# A nanobody against GMP synthase, one swap at a time

The starting design is a 115-residue nanobody that sits against a helix and neighbouring loops of its target, GMP synthase from Chromobacteriaceae. The target sequence may represent just one domain of the enzyme.

Target sequence: MKPIAIIQHVSLDGPEYFLDYLNRQAIPSRVFQVYAGDTLPEDVSLYAGVASFGGPMSVNDEALHDWILPEIAFLQRAIAADVPVIGHCLGGQLLARALGARVVKADIPEIGWIDLQTEPGTLARAWFGECSPLRVFQWHSDTFALPEGASLLVSSPYCRNQAFLYGGKHLGMQFHCEVKVEMIRQWLQVGYQEIDAHDLPSVMSAEGIAASLEMGMAQSHAQADVIYQRWLRGVYG

Starting design: QLQLVESGGGLVQAGGSMRLSCAASRNIGNFEVGWHRQAPGKQRELVAKIFKTSTDYADSVKGRFTISRDNTKNTVYLQMNSLKVEDTAVYYCAAKAALSGYEYWGQGTQVTVSS

This is the structural model for those sequences.
């Protein structure tokens, strides 16, 4: 069984629950820590699927991060070879850029547990299930335009483009369904000043995030199971 | 909301020195803080940045400018020495959040270097 290529951009933002899900399914994977010097292979056909994760970087800072353009090229090769891609946060933005869409600063940041609305129709229900609104974890200030030929699946009151599907197999998400309790606690420890800097409806207090952590995590992982099962159907059949 | 207020700008002769201050209304210890400048008719450029103890400078100001912070005052400074006419610009303070990348900007302070 071919492994899934996992692309990690920073030590604080790993594959987390996605990797746990693969391990429970006995699915092999290879983690590429591009921030630490790992290089992506030229031959994407060695992998059954590609999963890209988050980070604080801008997709548009190619001059600062030598892995950005190689990753975009790798994702473009995956798309051309019909190798399914799933992108989380920065990874979703990289996928959007690989499809020719712009990534820009959002009008308003989103931080904390945010309710998303699924778009009407059977496609959004197939990928995200029957639950609406969807409660997900957010920590972002950039947004992507909807790639040409992609379907918008999910939106929020603060950021319209929350998830898109391209080619029936390639899913880009602005939010984090992969996070675990320990990662959020670490992000709160590092980012509490960022939360305190905002007085916005799209930014939840650190106390509010922590108070909802167990319930939010359970809901997020239940939603992740739906998403990952559907994506893996395109990967292995 | 976090507010950034620049001060210390003005007119100075070439070869002179000036110190700019960026006062933050809230704790910015986990923000990357940068000084940017925009000369008339030109695009805004990063001049210097600081994150915790790590600093970085544009090649055009290395050895002449020093960025520093005073955590007790929530203030970041730009010490500018050996000023050149080419340093004439509006100088902006910006604070970038470490996790989201969200940026807060000050309104700017004018620096004019006369020959």

Every structure and binding effect here is predicted by computation; none is measured. Numbering runs sequentially along each chain, without an antibody scheme.

The binder's CDR1 loop lies along target Val190, Gln193 and Asp196. Its CDR3 loop reaches target Trp139, Trp187, Ser141, Glu194 and His198, while framework residue Leu2 forms a backbone hydrogen bond with target Ala197. Each step makes a swap in the baseline, the best design so far, and is judged against it.

## Phenylalanine in place of Leu99

Does phenylalanine in place of Leu99, in CDR3, make the binder–target association less stable?

Result: Yes, the predicted association becomes less stable. Leucine rests in a hydrophobic patch formed by target Trp139, Trp187 and Val190. Phenylalanine is also hydrophobic, but its rigid ring may fit less well. The variant cannot be placed reliably on the target, so that remains a guess. Leu99 stays.

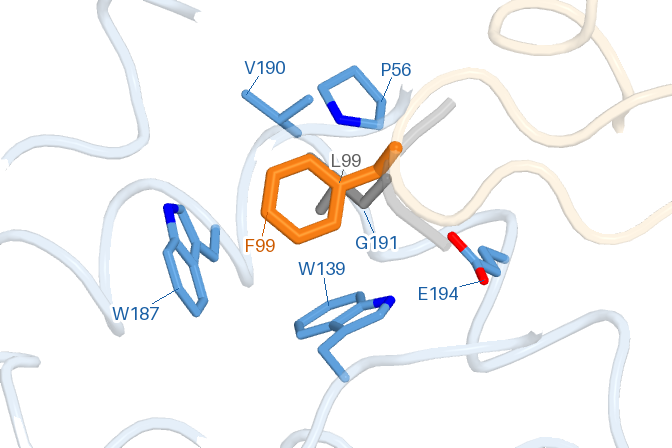
Phenylalanine (orange) in place of binder Leu99 (gray), with target residues in blue, including Trp139, Trp187 and Val190. Dashes in these pictures mark polar contacts in a single prediction; the discussion ignores those that don't recur across predictions.

## Glutamine in place of Tyr102

Would glutamine in place of Tyr102, in CDR3, be a step backward for this binder?

Result: No, it is a predicted step forward. Tyrosine lies against target Pro109, Ser141 and His198. Glutamine keeps only the Ser141 contact and adds a backbone hydrogen bond there. A slimmer, flexible polar side chain may suit this spot better, even though it touches less. Gln102 joins the baseline.

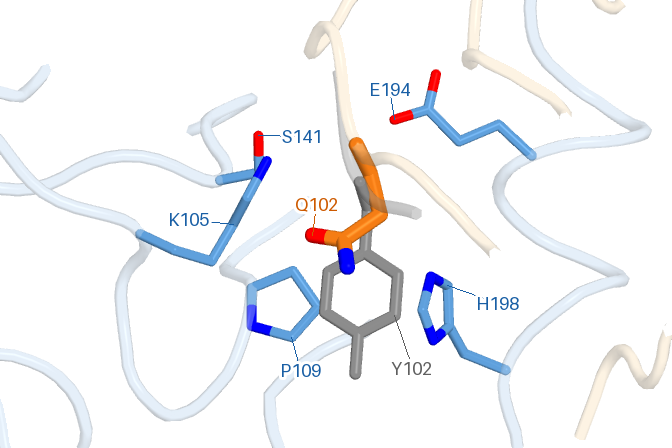
Glutamine in place of binder Tyr102, near target Pro109, Ser141 and His198.

## Histidine in place of Ala97

Is histidine in place of Ala97, in CDR3, likely to make the binder stickier toward the target?

Result: No, it is predicted to be far less sticky. Alanine's methyl group sits against target Glu194. No dependable arrangement emerges with histidine, though a plausible reading is that its ring lacks room so near the helix. Ala97 is kept.

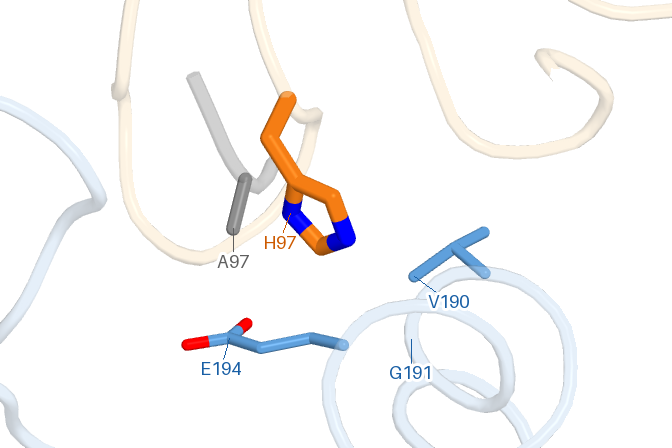
Histidine in place of binder Ala97, near target Val190, Gly191 and Glu194.

## Leucine in place of Gly101

Does leucine in place of Gly101, in CDR3, make the association less stable?

Result: Yes, the computed association is much less stable. Glycine only grazes target Pro56, Lys105 and Ser141, and the leucine variant's placement is uncertain. Light contact need not mean spare room: glycine may allow a close approach or a backbone bend that leucine cannot. The baseline keeps Gly101.

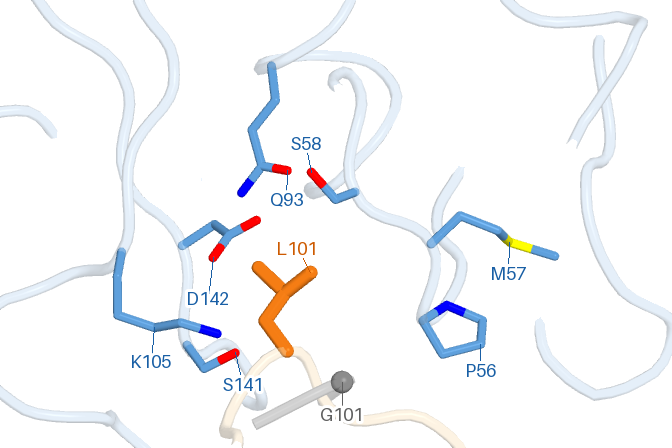
Leucine in place of binder Gly101, laid onto the earlier design's pose near target Pro56, Lys105 and Ser141.

## Asparagine in place of Arg26

Would asparagine in place of Arg26, in CDR1, set this binder back?

Result: No, the prediction is more like standing still. In the baseline, arginine hydrogen-bonds to the backbone of target Asp196 and forms a salt bridge with target Asp199. Asparagine keeps the hydrogen bond alone, which suggests that the charge pairing adds little. Arg26 remains.

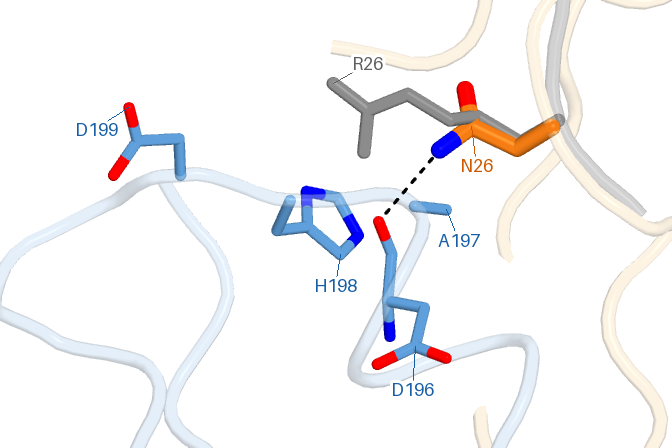
Asparagine in place of binder Arg26, near target Asp196 and Asp199.

## Phenylalanine in place of Gly101

Is phenylalanine in place of Gly101 likely to make the binder stickier?

Result: No, it is expected to be less sticky. Where glycine skims the original site, phenylalanine lands on target Asp115, Leu116, Gln117, Ser156 and Pro157, with the binder in a different pose. As with leucine, bulk here may be incompatible with the original fit. Gly101 stays.

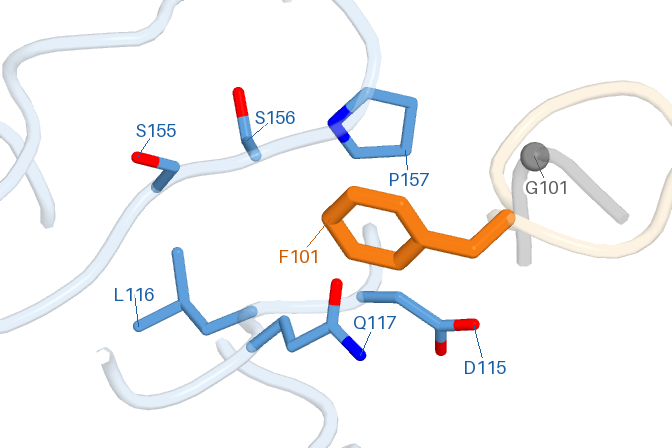
Phenylalanine in place of binder Gly101, with the old binder laid onto the new pose near target Asp115, Leu116, Gln117 and Pro157.

## Valine in place of Tyr104

Does valine in place of Tyr104, at the end of CDR3, destabilize the association?

Result: Yes, the modelled association is less stable. Tyrosine leans on target His198 and hydrogen-bonds to it, whereas the shorter valine makes no lasting contact. Binder Asn27, Gly29 and Asn30 also lose hydrogen bonds to target Gln193. New ones from binder Asn30 and Ala98 to target Glu194 apparently do not compensate. Tyr104 is retained.

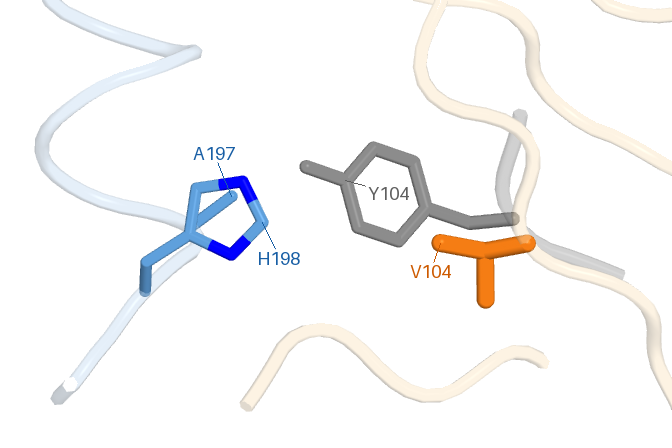
Valine in place of binder Tyr104, near target Ala197 and His198.

## Leucine in place of Asn30

Would leucine in place of Asn30, in CDR1, be a step backward?

Result: No, predicted binding moves forward. Asparagine's hydrogen bond to the backbone of target Val190 is lost, but leucine settles against target Val190 and Tyr192. It also keeps the packing and backbone hydrogen bond with target Gln193. This stretch of helix seems to reward nonpolar contact more than the lost polar bond. Leu30 is carried forward.

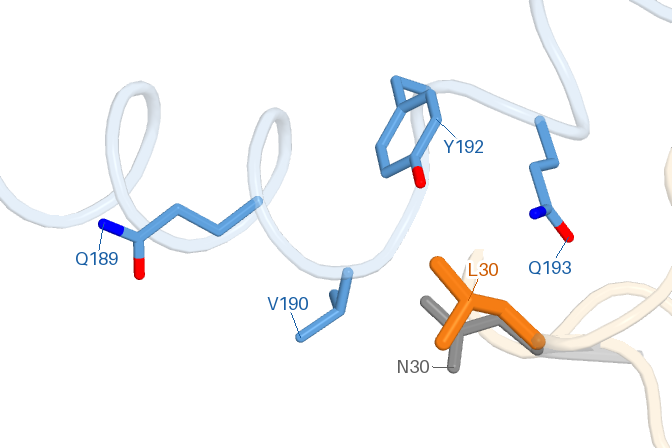
Leucine in place of binder Asn30, near target Val190, Tyr192 and Gln193.

## Glycine in place of Asn27

Is glycine in place of Asn27, in CDR1, likely to make the binder stickier?

Result: Yes, it is predicted to be stickier. Asparagine touches target Gln193 and hydrogen-bonds to it, while glycine hardly reaches it. Over in CDR3, however, the backbones of binder Ala98 and Leu99 gain hydrogen bonds to target Glu194. Removing the side chain may let the binder seat better along the helix. Gly27 enters the baseline.

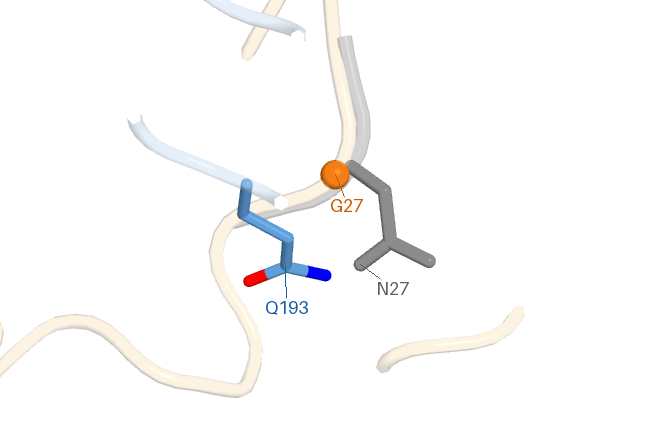
Glycine in place of binder Asn27, beside target Gln193.

## Tyrosine in place of Gln102

Does tyrosine in place of Gln102, restoring the starting residue, make the association less stable?

Result: Yes, computed stability falls. Glutamine now simply rests against target Ser141, and tyrosine touches both that residue and target Lys105. These contacts do not explain the loss, but the preference for glutamine holds both before and after the CDR1 swaps. Gln102 stays.

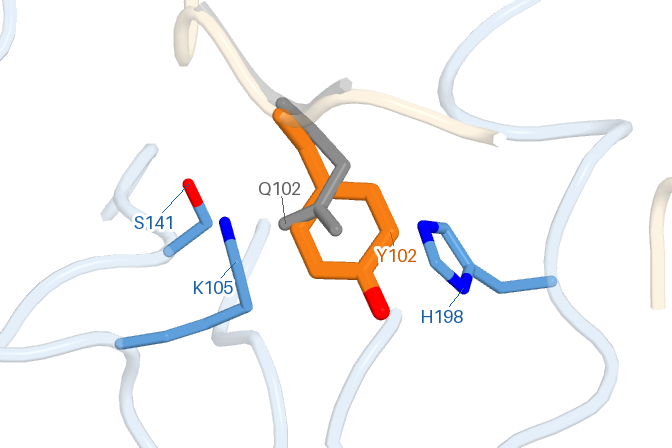
Tyrosine in place of binder Gln102, near target Lys105, Ser141 and His198.

## Lysine in place of Ala98

Would lysine in place of Ala98, in CDR3, be a step backward for this binder?

Result: No, predicted binding stays about where it is. Both residues hydrogen-bond to target Glu194 through the backbone, which either can supply. Lysine's positive charge finds no salt bridge with that glutamate, so the longer side chain seems to add nothing. The baseline keeps Ala98.

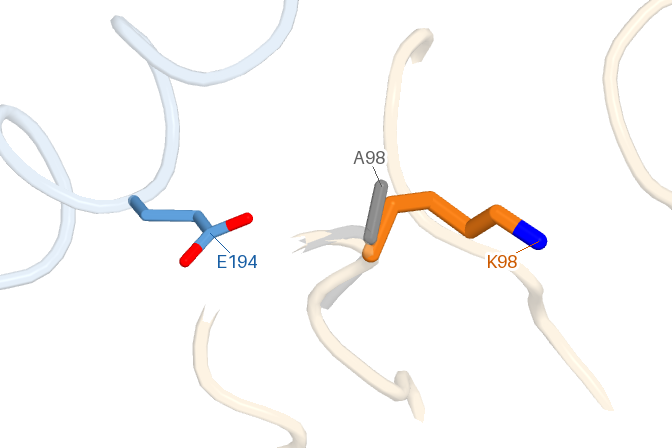
Lysine in place of binder Ala98, beside target Glu194.

## Tyrosine in place of Leu30

Is tyrosine in place of Leu30 likely to make the binder stickier toward the target?

Result: No, it is expected to be much less sticky. Like leucine, tyrosine touches target Val190, Tyr192 and Gln193 and keeps the backbone hydrogen bond to the last. Yet binder Ala98 and Leu99 lose their backbone bonds to target Glu194. The larger ring may be accommodated at the cost of shifting CDR3. Leu30 remains.

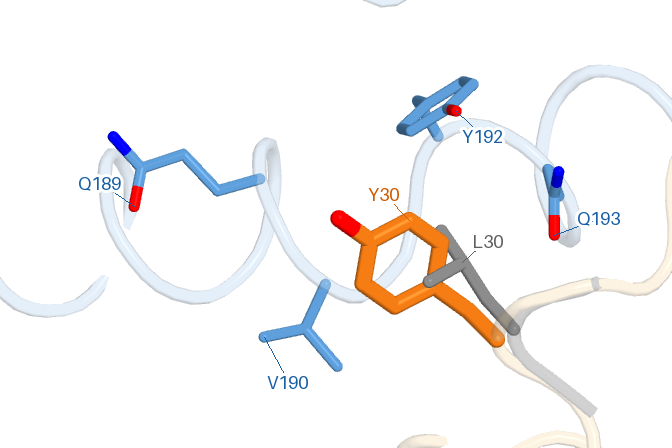
Tyrosine in place of binder Leu30, near target Val190, Tyr192 and Gln193.

## Aspartate in place of Leu30

Does aspartate in place of Leu30 make the association less stable?

Result: Yes, predicted stability drops sharply. Aspartate retains the backbone hydrogen bond to target Gln193 but none of leucine's packing. Binder Ala98, Leu99 and Ser100 also lose backbone bonds to target Glu194. A short, charged group that prefers water is probably a poor cover for target Val190 and Tyr192. Leu30 is kept.

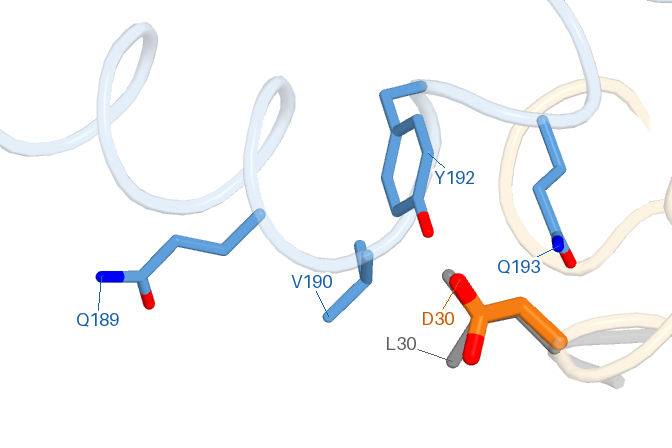
Aspartate in place of binder Leu30, near target Val190, Tyr192 and Gln193.

## Tyrosine in place of Arg26

Would tyrosine in place of Arg26 move this binder backward?

Result: Yes, modelled binding worsens greatly. Tyrosine lies against target Ala197, giving up both the hydrogen bond to target Asp196 and the salt bridge to target Asp199. Binder Glu103 also ends up near target Asp61, bringing negative charges together. Since asparagine sheds the salt bridge harmlessly in an earlier baseline, the lost hydrogen bond and this repulsion are likelier causes. Arg26 stays.

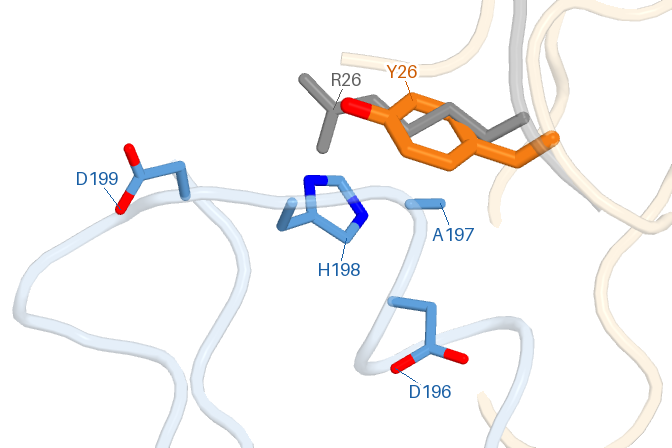
Tyrosine in place of binder Arg26, near target Asp196, Ala197 and Asp199.

## Tyrosine in place of Gly27

Is tyrosine in place of Gly27 likely to make the binder stickier?

Result: No, the prediction is a far less sticky binder. Tyrosine presses against target Gln193, which glycine only brushes, so the contacts alone do not account for the drop. With glycine also ahead of asparagine, the loop may need minimal bulk or extra backbone freedom here. Gly27 is retained.

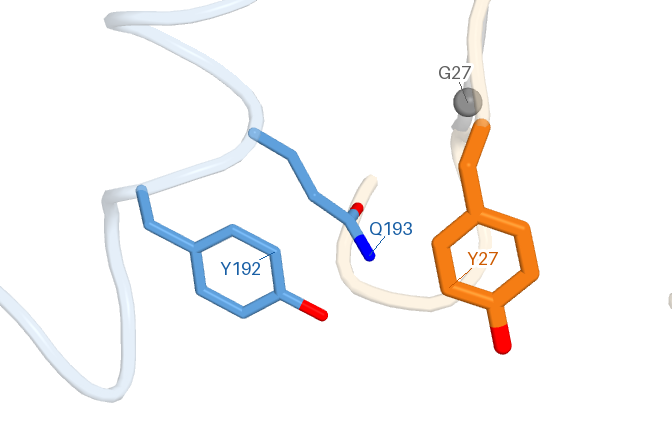
Tyrosine in place of binder Gly27, near target Tyr192 and Gln193.

## Histidine in place of Leu99

Does histidine in place of Leu99 make the binder–target association less stable?

Result: Yes, the computed association is less stable. Histidine still meets target Trp139, Trp187 and Val190, but lacks leucine's backbone hydrogen bond to target Glu194. Binder Ala98 and Ser100 lose theirs too, and Ser100 also loses its backbone bond to target Ser141. A flat, more polar ring may sit differently in the patch and displace the loop. Leu99 remains.

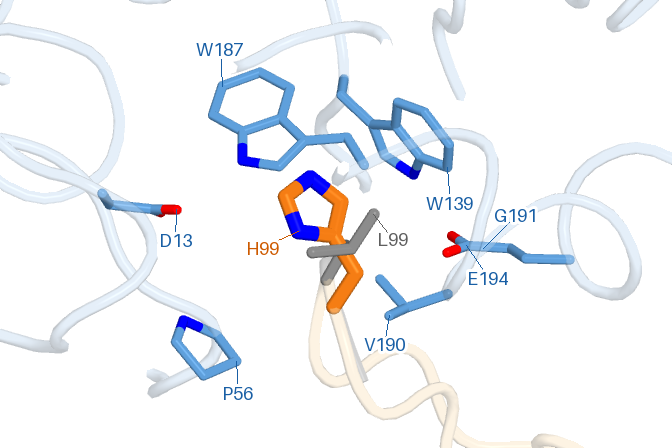
Histidine in place of binder Leu99, near target Trp139, Trp187, Val190 and Glu194.

## Phenylalanine in place of Leu99, alongside Gly27, Leu30 and Gln102

Would phenylalanine in place of Leu99 be a step backward from the present baseline?

Result: Yes, predicted binding worsens by a large margin. The ring reaches the same target residues as leucine: Trp139, Trp187 and Val190. However, binder positions 98 to 100 lose their backbone bonds to target Glu194, and binder Leu30 comes off target Val190. With both polar and nonpolar rings faring poorly, shape seems to matter as well as hydrophobicity. Leu99 stays.

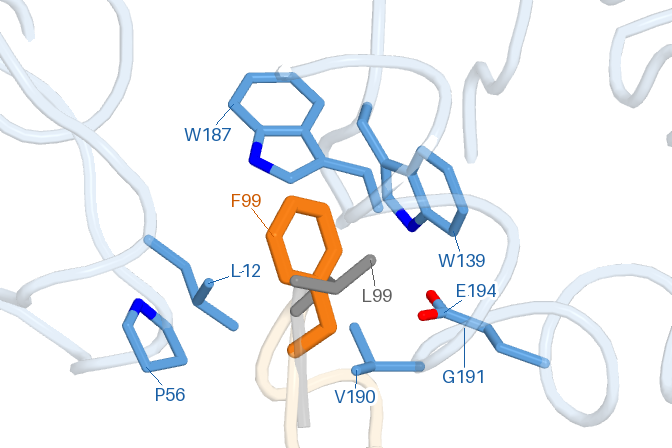
Phenylalanine in place of binder Leu99, near target Trp139, Trp187, Val190 and Glu194.

## The final design

The best design overall carries glycine in place of Asn27, leucine in place of Asn30 and glutamine in place of Tyr102. It is predicted to bind far better than the start, and its interface is modelled with confidence.

Final sequence: QLQLVESGGGLVQAGGSMRLSCAASRGIGLFEVGWHRQAPGKQRELVAKIFKTSTDYADSVKGRFTISRDNTKNTVYLQMNSLKVEDTAVYYCAAKAALSGQEYWGQGTQVTVSS

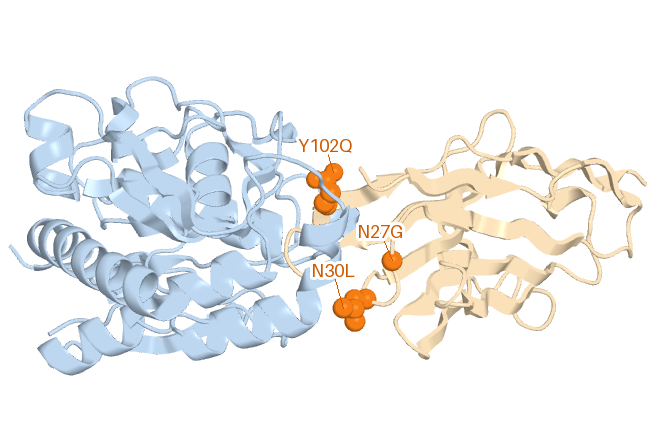
The whole final complex, with the target pale blue, the binder pale orange and the side chains that differ from the start as orange spheres.

## What this target wants from a binder

The predictions favor a binder whose backbone lies close along the target helix. Binder Gly29 and Leu30 offer backbone hydrogen bonds to target Gln193, and binder Ala98, Leu99 and Ser100 do the same for target Glu194. Ser100 also links to target Ser141.

Around this polar core, they favor leucine at binder positions 30 and 99, the first against target Val190 and Tyr192, the second against target Trp139, Trp187 and Val190. Among the binder residues tried, glycine does best at 27 and 101, alanine at 97 and glutamine at 102. Position 26 appears to need a side chain that can hydrogen-bond to the backbone of target Asp196, as arginine and asparagine do, while tyrosine at 104 supplies the reach to target His198. Position 98 accepts alanine or lysine.

The predictions argue against rings at binder positions 26, 27, 30, 97, 99 and 102, bulk at 101, aspartate at 30 and shortening 104 to valine. They also favor checking the whole interface after each swap, since a side chain can keep its own packing while the backbone bonds to target Glu194 come undone.